Scientist: The target is eukaryotic translation elongation factor 1 epsilon-1-like isoform X1, from Psyllidae: MALNFIEQNVTKYFNISNQQYSTITNSNDIKPLKTENLYLWKLFQAISSANVKRSDILWSSKEEEFLIKQWIEYTNSHILHASVSQVTSHVLNELNQVFSKQSFLVADRFTLADVFMYYSLISVFKELTLQSKEKHQHVSRWFNHVQSLPEVRLGNPVVLFSKTPLYSGSSH

The starting nanobody, numbered sequentially like the target, is: QVQLVESGGGLVQPRGSLRLSCAASGFISDIYLQSWYRQAPGKEREMVSTILVAIGMTNYSDSVKGRFTISRDNAKNTVYLHMNSLKPEDTAVYYCNARTRRDNPWGQGTQVTVSS

Modelled complex:
């Protein structure tokens, strides 16, 4: 059972083993609707069902769940299933407007929505010029902050946002 | 501060349609999220639909998905809830809500009654 890039990073971030993930996703009684994205549905079931390490970034209310899932659906359709040029020409501008008004995707706290968005944007930000990163100053600030959080980046490369390398003692 | 005023509620027959409006005034440039909620008699208030102002992205609760549509007229600073295929269980007071950097204002509510 091969996991895609998002599944690999998200399950590792939550300390969900491949065995736990397979067991949870294969044994659920509830099936997704025909129009739902199957791998996202499986991932949500695994996160919700497992006794996960990072439960503080999940939702604590149905309102939060609704908003977080809305952002994950946006990420899937507008970033993961879009060309790099569509992302760089449209999506980054939209995200820059969002982050001009808020620190995280769901208001004022780091959530699962930010985790999904971060992993989805790594390949995009790796290819951006420094000038383009500066043009999109708000989403760049958010990305740089998220990659500096404990255990978020995992084995993924550091994306640079200045000519001077990122320094380690002043993130946050 | 932001002020919200709902209108458009009323009595409607099953499978009928209705359009609710929520007009916003004040520091409307600070609004980043607008939502519709409803509260049926004896039940908790529940989220119905949201729209993210900056990008126009919408979402819906499972109970209304496919039947309700949220939209926003930026020029009028008004959010709409287009309700189709109405059912008796849609009977509730409908509230609009906004989120800003400073506050989370609510409208006064508008009654929707679907006859049984």
């Amino acid at each position: 059972m091969a996991l895609n890039f998002i599944e690999q990073n998200v399950t590792k971030y939550f300390n969900i083993s491949n065995q736990q993930y397979s067991t949870i996703t294969n044994s659920n009684d509830i099936k997704p609707l025909k129009t739902e994205n199957l791998y996202l549905w499986k991932l949500f079931q695994a996160i919700s069902s497992a006794n996960v390490k990072r439960s503080d970034i999940l939702w604590s209310s149905k309102e939060e769940e609704f908003l977080i899932k809305q952002w994950i659906e946006y990420t899937n359709s507008h970033i993961l299933h879009a060309s790099v040029s569509q992302v760089t020409s449209h999506v980054l501008n939209e995200l820059n407007q969002v982050f001009s008004k808020q620190s995280f995707l769901v208001a004022d706290r780091f959530t699962l929505a930010d985790v999904f968005m971060y992993y989805s944007l790594i390949s995009v930000f790796k290819e951006l010029t420094l000038q383009s990163k500066e043009k999109h100053q708000h989403v760049s600030r958010w990305f740089n902050h998220v990659q500096s959080l404990p255990e978020v980046r995992l084995g993924n490369p550091v994306v640079l946002f200045s000519k001077t390398p990122l320094y380690s003692g002043s993130s946050h | 501060q932001v002020q919200l005023v709902e209108s458009g509620g009323g009595l409607v027959q099953p499978r009928g349609s209705l359009r609710l409006s929520c007009a916003a005034s004040g520091f409307i440039s600070d609004i980043y999220l607008q939502s519709w909620y409803r509260q049926a008699p004896g039940k908790e208030r529940e989220m119905v639909s949201t729209i993210l102002v900056a990008i126009g992205m919408t979402n819906y609760s499972d109970s209304v998905k496919g039947r309700f549509t949220i939209s926003r007229d930026n020029a009028k600073n008004t959010v709409y809830l287009h309700m189709n295929s109405l059912k008796p269980e849609d009977t509730a007071v409908y509230y609009c809500n906004a989120r800003t950097r400073r506050d989370n204002p609510w409208g006064q509510g508008t009654q929707v009654t679907v006859s049984s």

Everything said here about structure and binding is computed, not measured.

Could tryptophan in place of the binder's Tyr32, threonine in place of Ile55 and asparagine in place of Arg101 boost binding?

Colleague: No, predicted binding falls sharply, so the starting design remains the parent sequence. Originally, Tyr32 rests on target Gln102, Ile55 on target Trp71, Tyr74 and Glu94, and Arg101 hydrogen-bonds to the target backbone at Ser100 and Lys101. The candidate has no reliable placement, so the responsible edit is unclear.

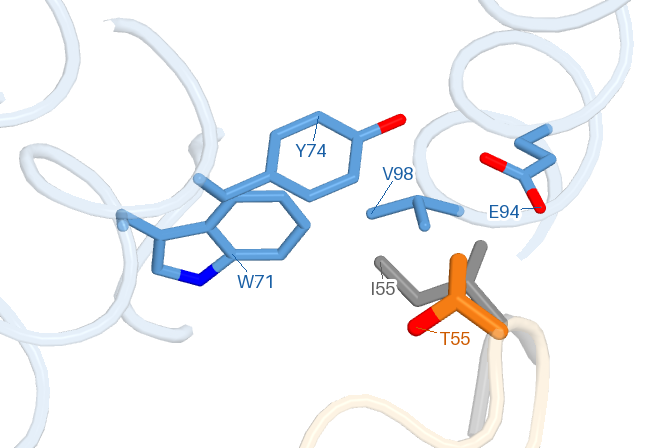
Threonine in place of Ile55, overlaid on the earlier pose near Trp71, Tyr74 and Glu94, with the old side chain gray, the new orange and target residues blue. Each close-up shows one of several predicted models, with close polar atoms joined by dashes; only those that persist from model to model count as bonds in the text.

Scientist: Would isoleucine in place of Ala54 and valine in place of Ile55, both in CDR2, leave binding unaffected?

Colleague: No, modelled binding rises greatly, and this becomes the parent sequence. Ala54 reaches only target Val98, whereas isoleucine also meets Glu94, Gln97 and Lys101. Val55 keeps its predecessor's partners. The larger hydrophobic side chain at 54 plausibly covers more of that helix, though the edits come together.

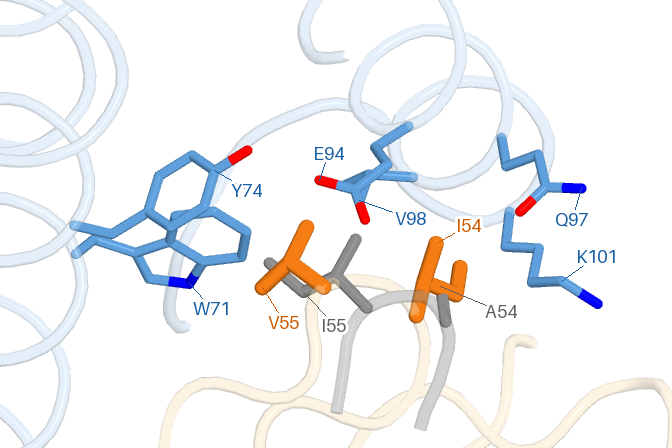
Isoleucine in place of Ala54 and valine in place of Ile55, near target Trp71, Tyr74 and Val98.

Scientist: Are glutamine in place of Tyr32, in CDR1, and serine in place of Thr58, in CDR2, worth keeping?

Colleague: No, predicted binding declines. Gln32 adds a hydrogen bond to target Gln102, and position 58 only grazes target Gln70 either way. Elsewhere, the binder's Tyr37 and Asn59 lose hydrogen bonds to target Glu63 and Phe66, which may outweigh the gain.

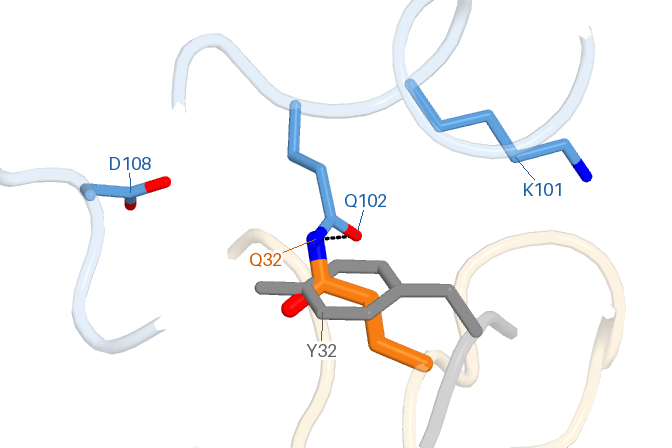
Glutamine in place of Tyr32, near target Lys101 and Gln102.

Scientist: With glycine in place of Leu33 and asparagine in place of Thr50, is binding tighter or looser?

Colleague: Tighter, by prediction, and both edits enter the parent sequence. Gly33 gives up CDR1's contact with target Leu67, but Arg99 in CDR3 now reaches that residue. In CDR2, Asn50 retains threonine's packing on target Phe66 and Leu67 and its hydrogen bond to Gln70, and also bonds to Gln70 through its backbone. Amides both donate and accept hydrogen bonds, which may suit this pairing.

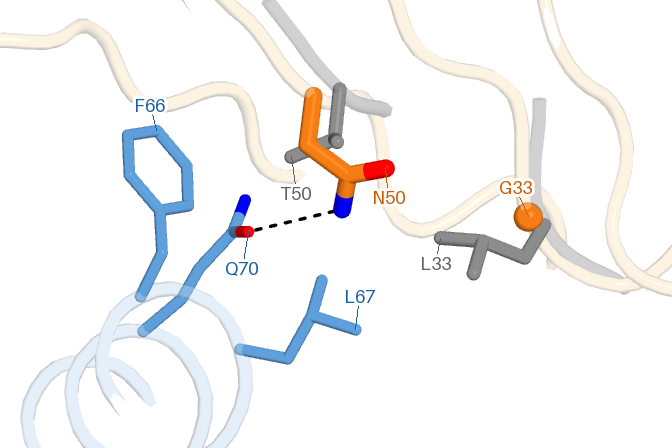
Glycine in place of Leu33 and asparagine in place of Thr50, near target Phe66, Leu67 and Gln70.

Scientist: Is a candidate with glutamine in place of Tyr32, histidine in place of Met57 and lysine in place of Arg101 an upgrade?

Colleague: Yes, a predicted upgrade, and all three carry forward. His57 in CDR2 drops methionine's contact with target Glu73, but stays against Tyr74 and adds a side-chain hydrogen bond to Gln70 alongside the backbone one. A polar aromatic ring may suit those neighbours. Gln32 leaves target Gln102 to bond with the backbone of target Lys101, which the binder's own Lys101 hardly reaches. Gln32 also features in an earlier decline, so context may matter.

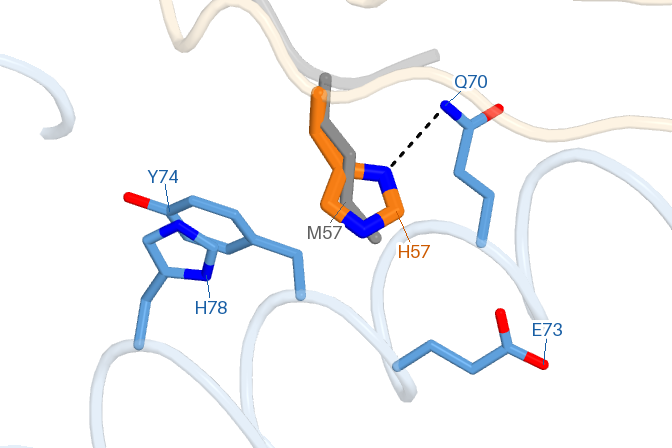
Histidine in place of Met57, near target Gln70, Glu73 and Tyr74.

Scientist: Could threonine in place of Asn50, methionine in place of His57 and arginine in place of the binder's Lys101 boost binding?

Colleague: No, they likely reduce it greatly. Thr50 keeps only target Phe66, losing Leu67 and Gln70, while Met57 lacks histidine's side-chain bond to Gln70. Position 101 stays marginal. I infer that hydrogen bonding around target Gln70 matters.

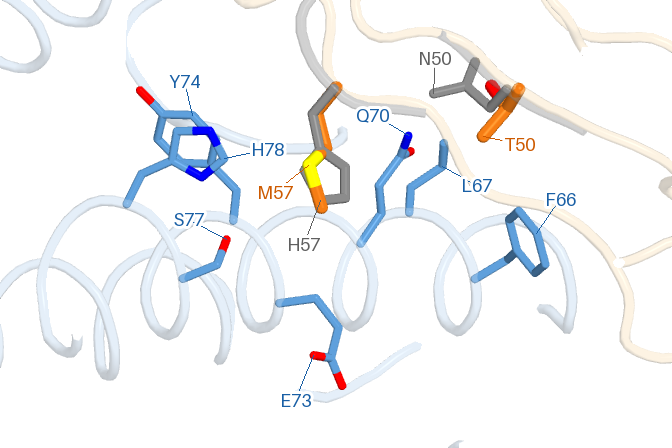
Threonine in place of Asn50 and methionine in place of His57, near target Phe66, Gln70 and Tyr74.

Scientist: Would leucine in place of Asn50 and glutamate in place of Asn59 leave binding unchanged?

Colleague: No, computed binding drops. Leucine resembles asparagine in shape and touches target Phe66, Leu67 and Gln70, but its side chain cannot hydrogen-bond. Glu59 in CDR2 keeps target Gln70 and loses Phe66. CDR1 also loses its bonds to target Lys101 as Gln32 shifts toward target Val106 and Ala107, so several losses may contribute.

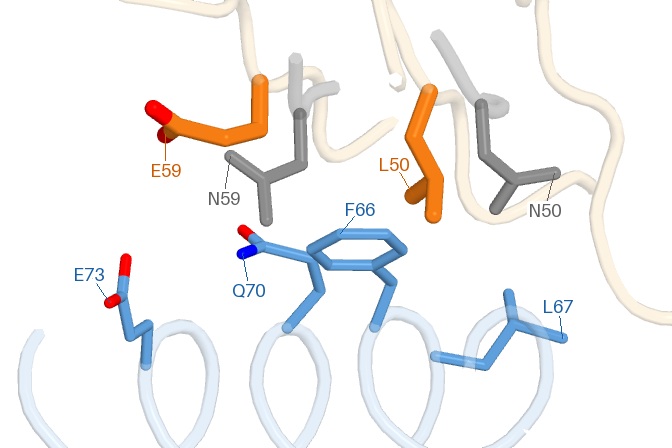
Leucine in place of Asn50 and glutamate in place of Asn59, near target Phe66 and Gln70.

Scientist: Would asparagine in place of Leu52 and tyrosine in place of Thr58 be worth adopting?

Colleague: No, predicted binding declines steeply. Leu52 in CDR2 lies against target Gln70 and Trp71, and asparagine scarcely reaches either. Tyr58 remains peripheral despite its bulk. Hydrogen bonds from His57 to target Gln70 and from CDR1 to target Lys101 also vanish. Losing nonpolar cover on the tryptophan is a plausible cause.

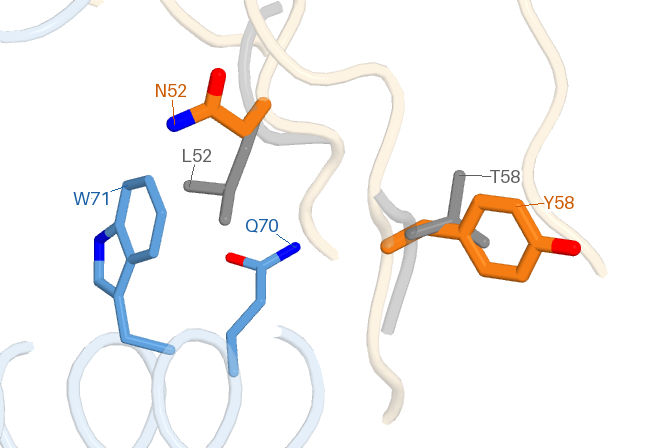
Asparagine in place of Leu52 and tyrosine in place of Thr58, near target Gln70 and Trp71.

Scientist: Does the binder hold more tightly or loosely with threonine in place of Asn50, isoleucine in place of Val55 and methionine in place of His57?

Colleague: Much more loosely, as modelled. Ile55 adds contact with target Glu94, but of the bonds from positions 50 and 57 to target Gln70, only Met57's backbone bond survives. Thr50 and Met57 again accompany a large fall, which points to that pair without separating them.

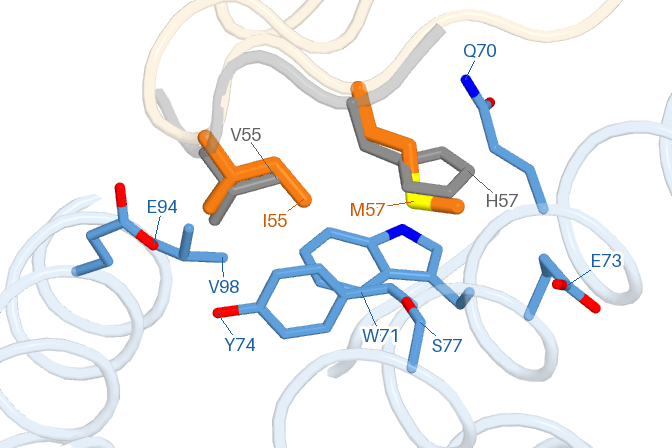
Isoleucine in place of Val55 and methionine in place of His57, near target Gln70, Tyr74 and Glu94.

Scientist: Are proline in place of Asn50 and valine in place of Asn59 an upgrade?

Colleague: No, a severe predicted downgrade, with no dependable pose. Both asparagines meet target Phe66 and Gln70 in the parent sequence. Proline lacks a polar side chain and a backbone amide hydrogen, so it could disrupt the bonding to Gln70, though valine may contribute too.

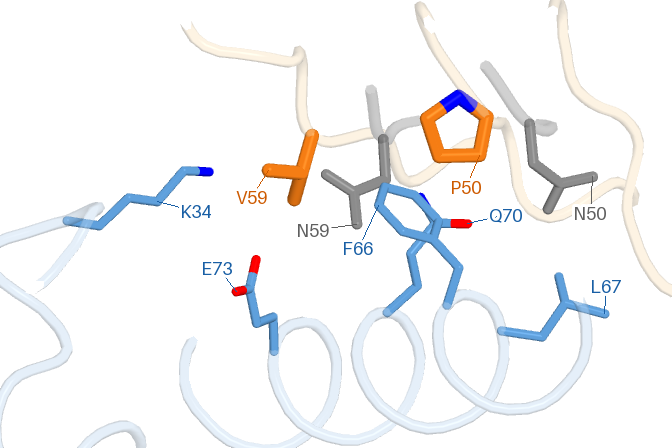
Proline in place of Asn50 and valine in place of Asn59, near target Phe66 and Gln70.

Scientist: Could valine in place of Leu52 and leucine in place of Val55 strengthen binding?

Colleague: No, expected binding is far weaker, and the binder's position becomes uncertain. The original residues share target Trp71, with Leu52 also on Gln70 and Val55 on Tyr74. Both replacements are hydrophobic, so length and branching probably matter here too.

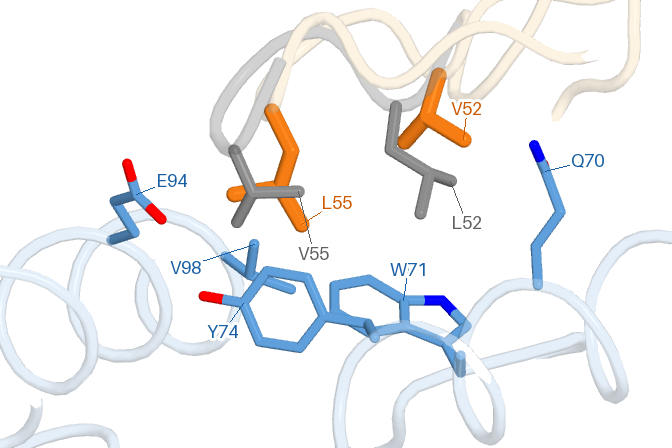
Valine in place of Leu52 and leucine in place of Val55, near target Trp71 and Tyr74.

Scientist: Is it true that glutamate in place of Ser29 and methionine in place of Asn59 leave binding unaffected?

Colleague: Yes, it is essentially unaffected in the predictions, and the parent sequence stays. Position 29 in CDR1 bonds to target Lys101 through its backbone, which glutamate preserves. Met59 keeps target Phe66 and Gln70 and adds Lys69, without evident benefit.

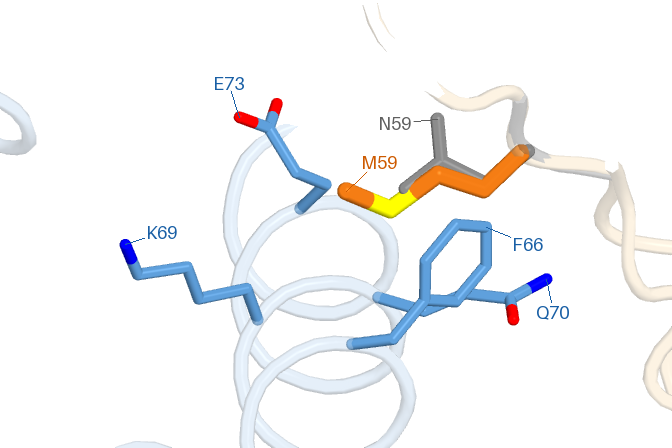
Methionine in place of Asn59, near target Phe66, Lys69 and Gln70.

Scientist: If asparagine in place of Ser29 and lysine in place of Ile54 are adopted, are they worth keeping?

Colleague: No, computed binding declines heavily. Lys54 keeps target Val98 but loses Gln97, and both Asn29 and Gln32 lose their bonds to target Lys101. A positive charge near that lysine and the nonpolar Val98 may be unfavorable.

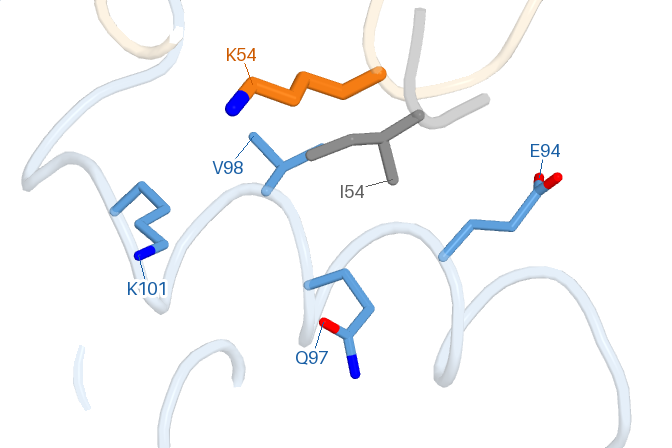
Lysine in place of Ile54, near target Gln97, Val98 and Lys101.

Scientist: Do glutamine in place of Leu52 and isoleucine in place of Val55 tighten or loosen binding?

Colleague: They are predicted to loosen it considerably. Gln52 retains leucine's partners and hydrogen-bonds to target Gln70, while Ile55 adds target Glu94. However, His57 loses its side-chain bond to Gln70. The new amide may compete with histidine or suit target Trp71 poorly; an added hydrogen bond need not be a net gain.

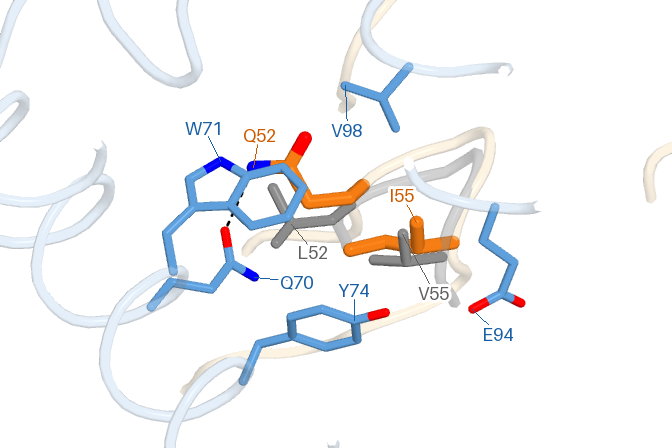
Glutamine in place of Leu52 and isoleucine in place of Val55, near target Gln70, Trp71 and Glu94.

Scientist: Are alanine in place of Ile54 and isoleucine in place of Val55 an upgrade?

Colleague: No, a modelled downgrade. Ala54 loses target Gln97 and only brushes Val98, which Ile55's added contact with target Glu94 apparently cannot offset. This reverses the earlier pair of edits and supports keeping Ile54 with Val55.

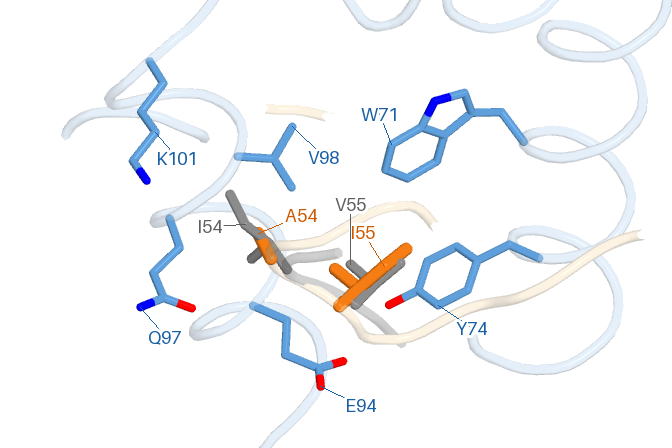
Alanine in place of Ile54 and isoleucine in place of Val55, near target Trp71, Glu94 and Val98.

Scientist: Could serine in place of Ile54 and lysine in place of His57 boost binding?

Colleague: No, they likely weaken it greatly. Small, polar Ser54 merely skims target Gln97 and Val98. Lys57 touches target Glu73 and Tyr74 and keeps the backbone bond to Gln70, but loses the side-chain bond. Either loss could matter.

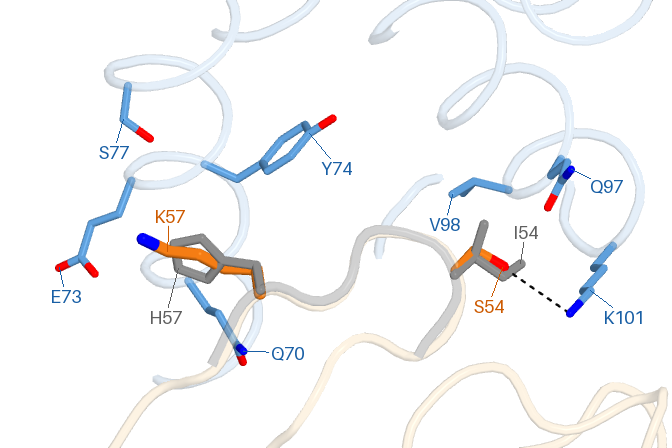
Serine in place of Ile54 and lysine in place of His57, near target Gln70, Glu73 and Val98.

Scientist: Would leucine in place of Gln32, tyrosine in place of Asn50 and leucine in place of Ile54 leave binding level?

Colleague: No, predicted binding plunges, and no trustworthy pose emerges. Leu32's side chain cannot hydrogen-bond to target Lys101, Tyr50 may crowd target Phe66 and Gln70, and Leu54 branches differently beside target Val98. These remain untangled guesses at best.

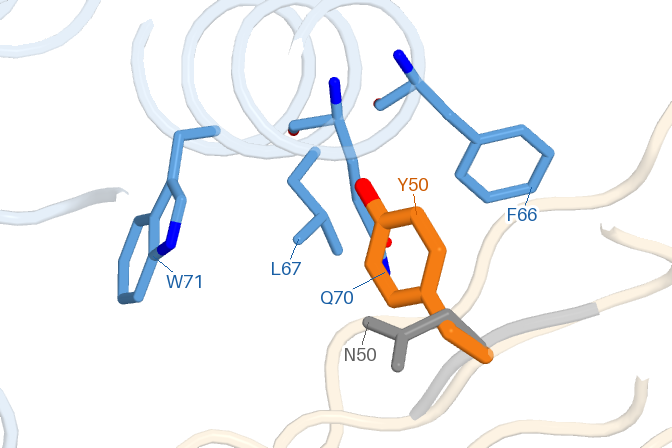
Tyrosine in place of Asn50, overlaid on the earlier pose near target Phe66, Leu67 and Gln70.

Scientist: Are asparagine in place of Ser29 and valine in place of Ile54 worth keeping?

Colleague: Not especially; predicted binding barely changes. Asn29 preserves the backbone bond to target Lys101. Val54, branched close to the backbone like isoleucine, keeps target Gln97 and Val98 and also meets Glu94 and Lys101. Asn29 being tolerated here suggests that Lys54 drives the earlier fall.

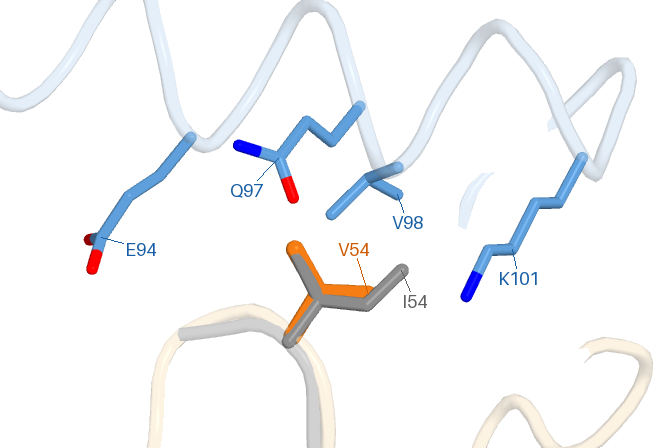
Valine in place of Ile54, near target Glu94, Gln97, Val98 and Lys101.

Scientist: Which design is best overall, and what does this target want?

Colleague: The best carries Gln32, Gly33, Asn50, Ile54, Val55, His57 and Lys101. It has a confidently modelled interface and far better predicted binding than the start: QVQLVESGGGLVQPRGSLRLSCAASGFISDIQGQSWYRQAPGKEREMVSNILVIVGHTNYSDSVKGRFTISRDNAKNTVYLHMNSLKPEDTAVYYCNARTKRDNPWGQGTQVTVSS

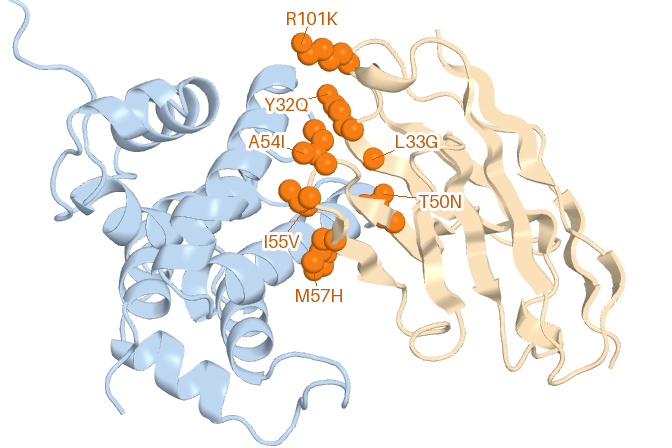
The final complex, with the target pale blue, the binder pale orange and side chains differing from the start as orange spheres.

Colleague: The predictions favor CDR2 lying across two target helices. Around target Gln70, they favor hydrogen-bonding partners, namely Asn50 and His57. Beside target Trp71 and Tyr74, they favor nonpolar Leu52 and Val55, and against target Val98, isoleucine or valine at 54.

In support, the binder's Ser29 and Gln32 bond to target Lys101, framework Tyr37 and Met47 rest on target Glu63, and Arg99 covers target Leu67. Position 29 tolerates asparagine or glutamate, and 59 accepts methionine, which keeps contact with target Phe66.

Because edits come in groups, individual blame is inferred. Still, the predictions argue against replacing Asn50 or His57, shortening Leu52 or making it polar, leucine at 55, and tiny or positively charged side chains at 54.